A nanobody against YxiS, one side chain at a time

The surface that this nanobody covered on YxiS, a protein from Bacillaceae, was mostly helical, with a stretch of loop alongside. It offered methionines, leucines and alanines, mixed with polar and charged groups. All structures and binding effects described here came from computation, not from experiment.

The target sequence was: MKDRVIENYQRDEEMMILIFAQWCVNHDLNPVDIYERAYPSQKNNEALKKAIDLTVSKEEADHIPNETLLAALSMFGNEELAFVVSEIKKKG

The starting nanobody was: QLQLVESGGGLVQAGGSMRLSCAASRNIRNYEVGWHRQAPGKQRELVAKILLKLTDYADSVKGRFTISRDNTKNTVYLQMNSLKVEDTAVYYCAASLFGSDETYWGQGTQVTVSS

Predicted starting complex, target first:
């Protein structure tokens, strides 16, 4: 029972990171560069590397609403990354 | 709103194969799409889900079932191989945007596996 709750949380976190990575691809942004802006001391994020491999081209993906990404980031406590994303979208 | 229509169910012999389709009324490329099933007297359970290239499976179907998508047809598939009587259920397609409270459900398609 405990293991199932932990597994579900880890899978949801993986999906959040994937949505972030795909959002970056859709906007012609490098997910590693954006992540490092939020967390400059974190250079080797295996979850992000895995997520990048699971993205598709922006032509194959559809629009990811900014609110969807921001809500997902906040749900997992990634407030610094949410702030960086929100600043990029304000510039347009 | 988003409408989902399942098809491809029916009767199949144990050990056989079947492919279910979930056709969406519009583009679902960024949706998390899952197949769930409900056997008589049981709770509905997640069978498989897909988001972009990320796939995940229930332990009971791992290695036998494959979820995939065709974005040109707005369709998600469930290829079911090595079917068992225990796989008998109504199979439902569900779609949601990650971070949203909204989940859209199809009507279900019956899969019956006979020995």
């Amino acid at each position: 029972m405990k293991d199932r709750v932990i597994e579900n949380y880890q899978r949801d976190e993986e999906m959040m990171i994937l949505i972030f990575a795909q959002w970056c691809v859709n906007h012609d942004l490098n997910p590693v560069d954006i992540y490092e802006r939020a967390y400059p001391s974190q250079k080797n994020n295996e979850a992000l590397k895995k997520a990048i491999d699971l993205t598709v081209s922006k032509e194959e993906a559809d629009h990811i609403p900014n609110e969807t990404l921001l809500a997902a980031l906040s749900m997992f406590g990634n407030e610094e990354l949410a702030f960086v994303v929100s600043e990029i979208k304000k510039k347009g | 709103q988003l409408q989902l229509v399942e098809s491809g169910g029916g009767l199949v012999q144990a050990g056989g194969s079947m492919r279910l389709s979930c056709a969406a009324s519009r583009n679902i490329r960024n949706y998390e799409v899952g197949w769930h099933r409900q056997a008589p007297g049981k709770q509905r359970e997640l069978v498989a889900k897909i988001l972009l290239k990320l796939t995940d499976y229930a332990d009971s179907v791992k290695g036998r079932f494959t979820i995939s998508r065709d974005n040109t047809k707005n369709t998600v598939y469930l290829q079911m191989n090595s079917l068992k009587v225990e796989d008998t259920a109504v199979y439902y397609c569900a779609a949601s945007l990650f971070g949203s409270d909204e989940t859209y459900w199809g009507q279900g398609t019956q899969v019956t596996v006979s020995s």

Residues are numbered sequentially along each chain, not by an antibody scheme. Each mutant was made from the best design up to that point, the current lead, and compared with it.

The first mutant, Gly99→Glu in CDR3, was predicted to bind about as well as the start. Glycine had only grazed the target's Ala71 and Met75, and glutamate merely brushed its Thr68. The charged side chain apparently found little to hold, and glycine stayed.

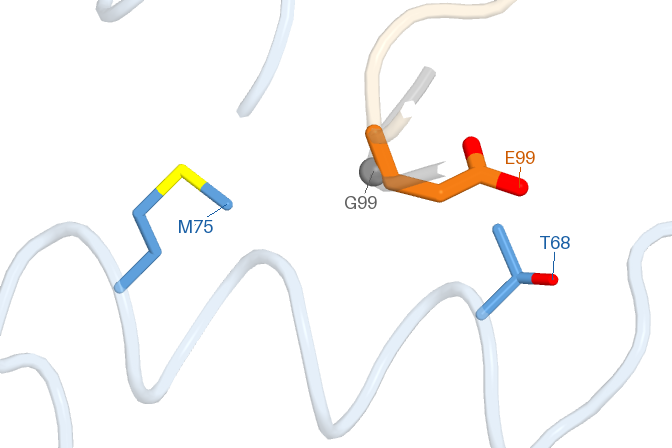
Gly99→Glu is shown with the old residue in gray, the new one in orange, and target Thr68 and Met75 in blue. Dashes in these pictures mark polar contacts in a single prediction; the text goes by what most predictions agree on, which may be fewer bonds.

In CDR1, Asn27→Asp was predicted to be tolerated, without benefit. Asparagine had hydrogen-bonded to the target's Asp62, whereas aspartate set a like charge beside it. The binder's Arg29 gained a salt bridge to Asp62, which may have offset the loss. Asparagine was kept.

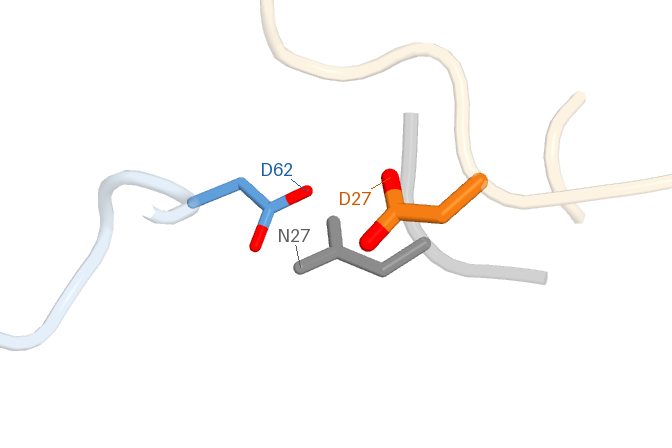
Asn27→Asp is shown with target Asp62.

Gly99→Met was predicted to bind better, and it became the current lead. Where glycine had hardly reached the target, methionine packed against Ala71, Ala72 and Met75, a nonpolar helical patch that plausibly suited its flexible, greasy chain. Elsewhere, the target's Arg11 switched its salt bridge from the binder's Asp56 to Glu32 and gained contact with the binder's Leu54.

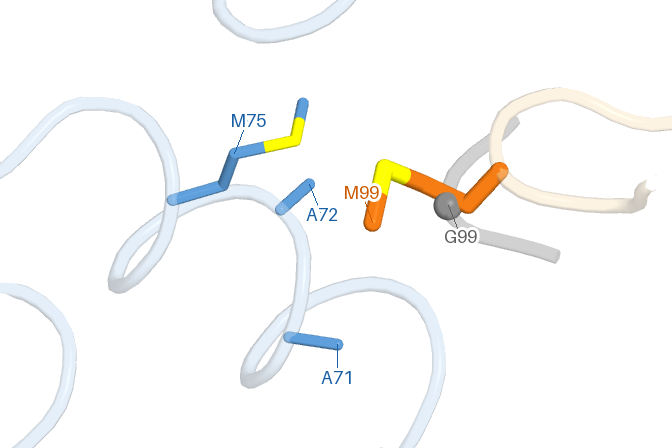
Gly99→Met is shown with target Ala71, Ala72 and Met75.

Lys49→Arg, in CDR2, was expected to leave affinity much the same and was set aside. Both side chains lay against the target's Arg11, so the pairing of positive charges remained.

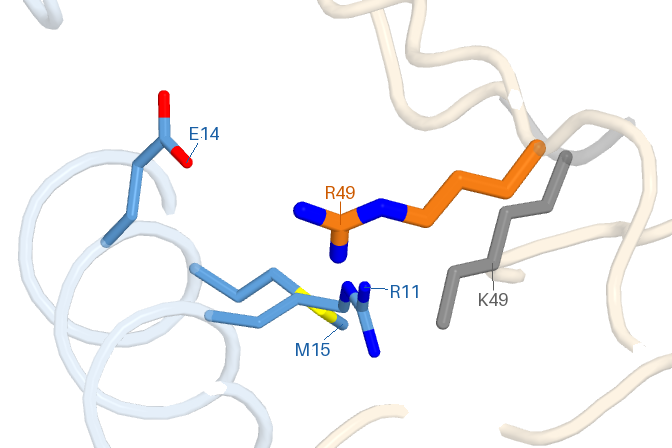
Lys49→Arg is shown with target Arg11, Glu14 and Met15.

The CDR2 change Leu54→Val was predicted to be severely damaging. The binder's leucine had rested on Arg11, Leu18 and Leu54 of the target. With valine, the complex could not be modelled reliably, so it is only an inference that the shorter, beta-branched side chain failed to fill that space.

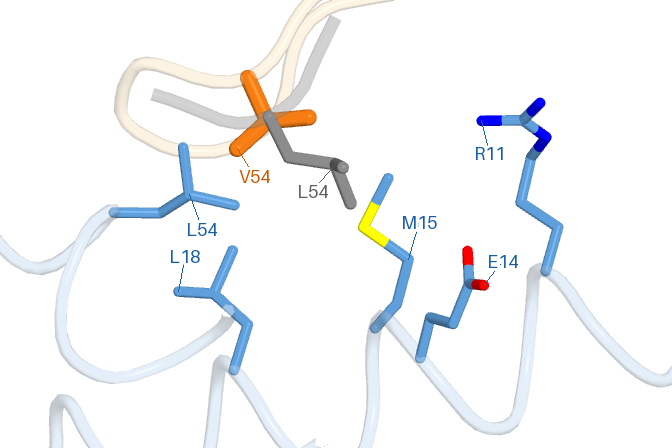
Binder Leu54→Val is shown with target Arg11, Glu14, Met15, Leu18 and Leu54.

With Phe98→Trp in CDR3, the nanobody was predicted to bind worse. Phenylalanine had nestled among the target's Met15, Met16, Ile19 and Ala72. Tryptophan kept only Ile19 of these and picked up Thr68, suggesting that the larger ring fitted this hydrophobic site less well.

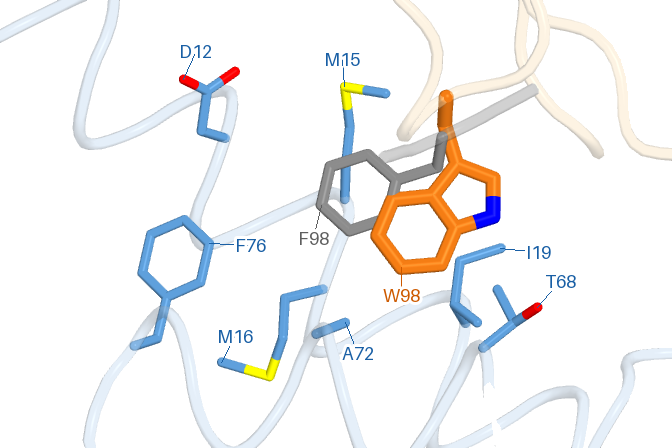
Phe98→Trp is shown with target residues including Met15, Met16, Ile19, Thr68 and Ala72.

Met99→Ser was expected to reduce affinity. Small, polar serine gave up the packing on the target's Ala71, Ala72 and Met75 for a glancing touch on Thr68, and the rearrangement around the target's Arg11 was undone. Together with glycine and glutamate, this pointed to a need for both reach and nonpolar character. Methionine stayed.

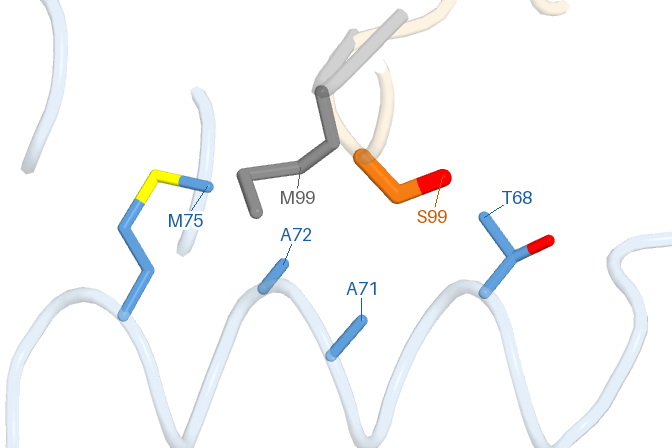
Met99→Ser is shown with target Thr68, Ala71, Ala72 and Met75.

Back in CDR1, Arg29→Val was predicted to be neutral and was not kept. Arginine had leaned on the target's Ala61, while valine only skimmed Val56, Glu60 and Ala61. The binder's Asn27 lost its hydrogen bond to target Asp62, but its Leu52 gained packing on target Val56, perhaps in compensation.

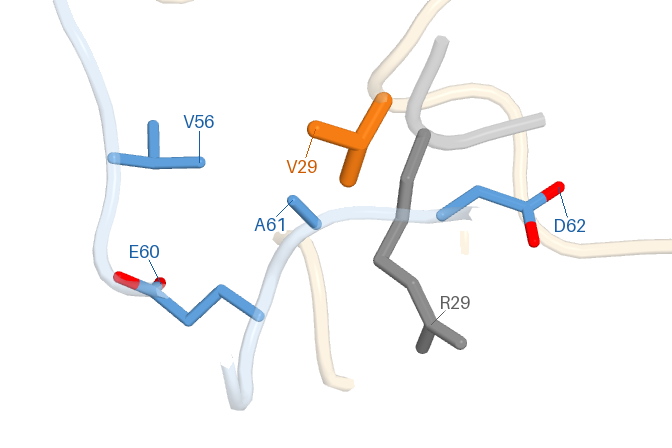
Arg29→Val is shown with target Val56, Glu60, Ala61 and Asp62.

The CDR2 mutant Leu52→Phe was predicted to bind far better and took over as the current lead. Leucine had contacted the target's Leu18 and Gln22. Phenylalanine held both and added Ile19 and Val56, so its broad ring probably filled more of the space between helix and loop.

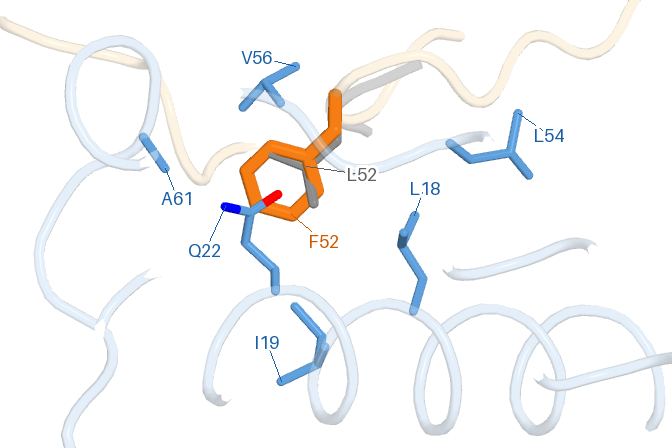
Leu52→Phe is shown with target residues including Leu18, Ile19, Gln22 and Val56.

Ser96→Gly, in CDR3, made no real difference to predicted binding. Neither residue had a lasting contact with the target, and serine remained.

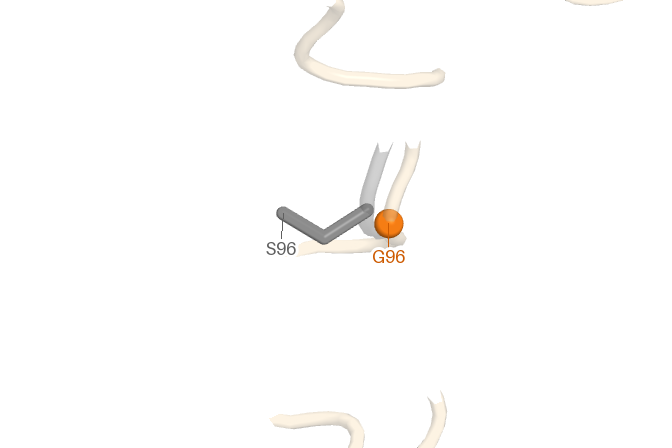
Ser96→Gly is shown with no target residue near enough to draw.

Glu32→Asp, in CDR1, was expected to enhance affinity and was carried forward. In the preceding lead, glutamate had simply packed against the target's Met15. Aspartate kept that contact and made a salt bridge to the target's Arg11. Glutamate had formed this bridge in an earlier model, so the shorter chain may just have placed the same charge more favorably.

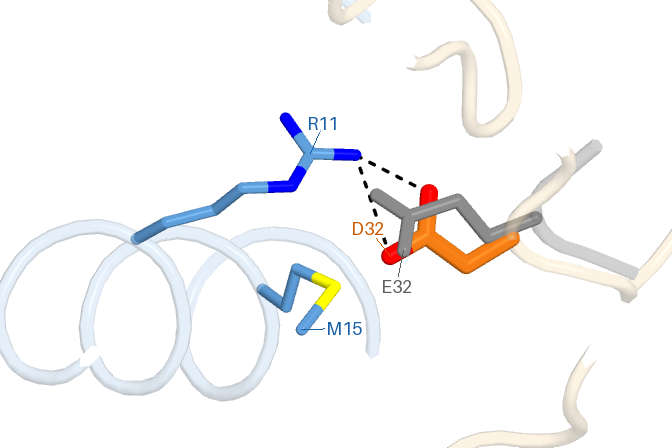
Glu32→Asp is shown with target Arg11 and Met15.

Nearby, Asn30→Tyr was predicted to bind far worse. Asparagine had hydrogen-bonded to the target's backbone at Asp62 and His63. The mutant gave no trustworthy binding arrangement, but a bulky ring would be unlikely to reproduce the bonds of a compact amide.

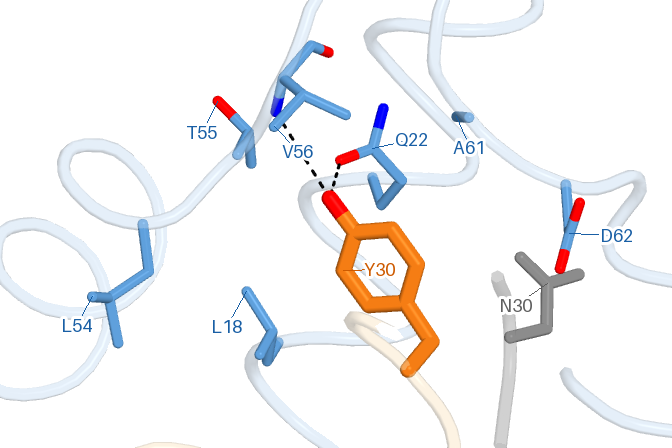
Asn30→Tyr is shown with target residues including Gln22, Val56, Ala61 and Asp62.

Lys53→Leu, in CDR2, was expected to reduce affinity sharply. Lysine had lain along the target's Leu54 and Val56, with a backbone-to-backbone hydrogen bond to that leucine. The mutant's placement was uncertain, and since leucine could in principle make the same bond, the contacts did not fully explain the loss.

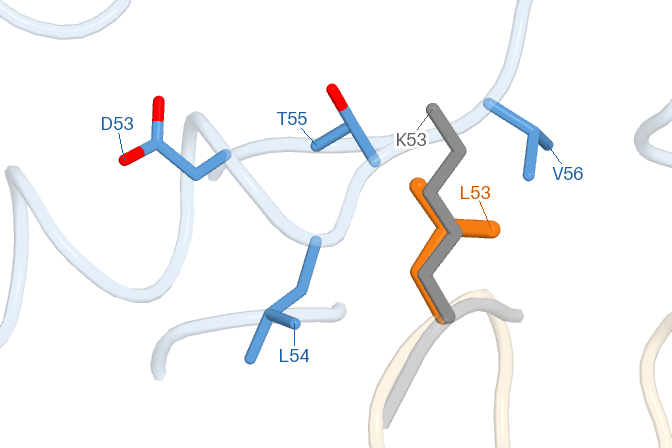
Lys53→Leu, laid onto the earlier design's pose, is shown with target Asp53, Leu54, Thr55 and Val56.

Asp56→Tyr, also in CDR2, was predicted to be tolerated but was not adopted. Aspartate had formed a salt bridge with the target's Arg11 while sitting near its negatively charged Glu14. Tyrosine scarcely met Arg11, so an attraction and a repulsion may have disappeared together.

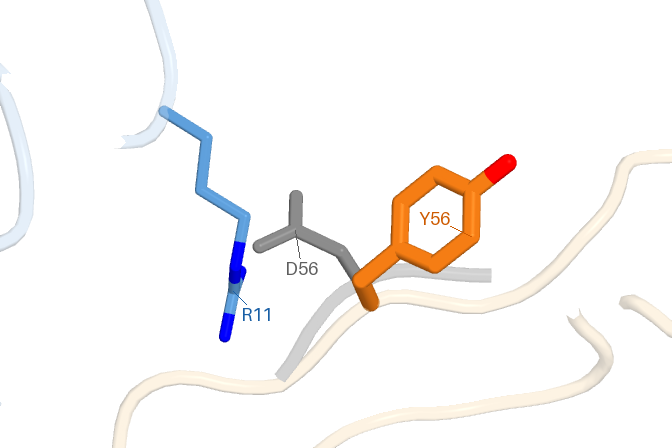
Asp56→Tyr is shown with target Arg11.

The reversal Phe52→Leu was predicted to be damaging. Leucine still reached the target's Leu18 and Gln22 but lost Val56. The binder's Arg29 also came away from target Glu60 and Ala61, and its framework Asn71 lost a hydrogen bond to the Glu60 backbone. The ring, which seemed to help seat the nanobody against this loop, was retained.

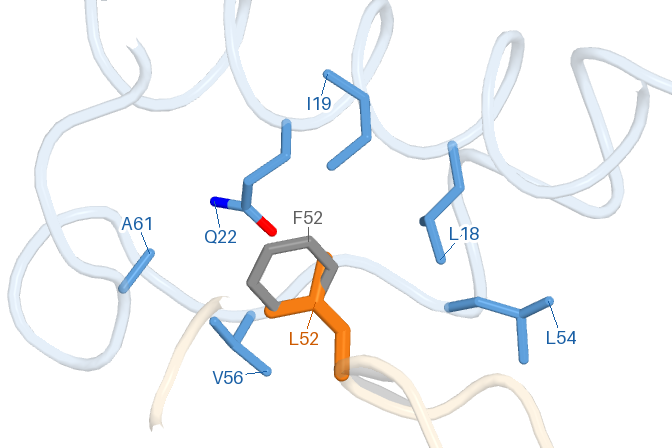
Phe52→Leu is shown with target residues including Leu18, Gln22, Val56 and Ala61.

Lys49→Arg, repeated in the current lead, was predicted to bind about equally well, and lysine stayed. Lysine had pressed against the target's Arg11, whereas arginine made only faint contact with Arg11 and Met15. The binder's Asp32 and Asp56 lost their salt bridges to Arg11, its Met99 left target Thr68, and its Lys53 gained target Thr55. Eased repulsion may have balanced the losses, or the bridges may have counted for little.

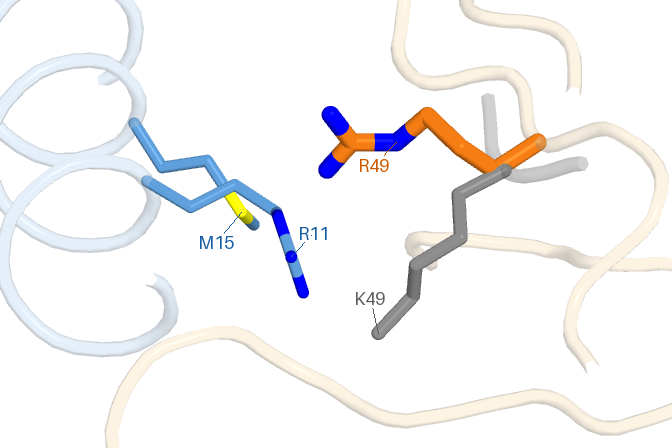
Lys49→Arg is shown with target Arg11 and Met15.

The best design overall carried Glu32→Asp, Leu52→Phe and Gly99→Met. It was predicted to bind far better than the start, with a confidently modelled interface.

Its sequence was: QLQLVESGGGLVQAGGSMRLSCAASRNIRNYDVGWHRQAPGKQRELVAKILFKLTDYADSVKGRFTISRDNTKNTVYLQMNSLKVEDTAVYYCAASLFMSDETYWGQGTQVTVSS

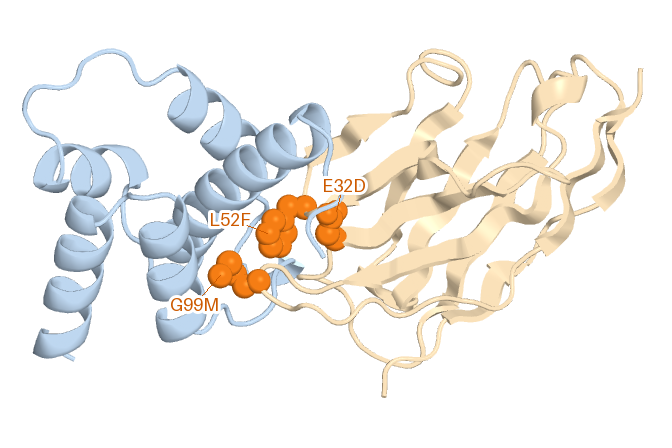
The whole final complex is shown with YxiS in pale blue, the nanobody in pale orange, and the side chains that differ from the start as orange spheres.

So what did YxiS want from a binder? Above all, the predictions favored well-fitted nonpolar side chains on the nanobody: phenylalanine at 52 between the target's helix and loop, leucine at 54, phenylalanine at 98, and methionine at 99 over the target's Ala71, Ala72 and Met75. Along the target's loop they favored the binder's Asn30, for its hydrogen bonds to the backbone, and Lys53. Near the target's Arg11 they preferred aspartate to glutamate at binder position 32.

Binder positions 27, 29, 49, 56 and 96 accepted the changes tried, without predicted gain. The choices to avoid, by these predictions, were tyrosine at 30, leucine at 53 and valine at 54 most of all, along with leucine at 52, tryptophan at 98, and a tiny or polar residue at 99.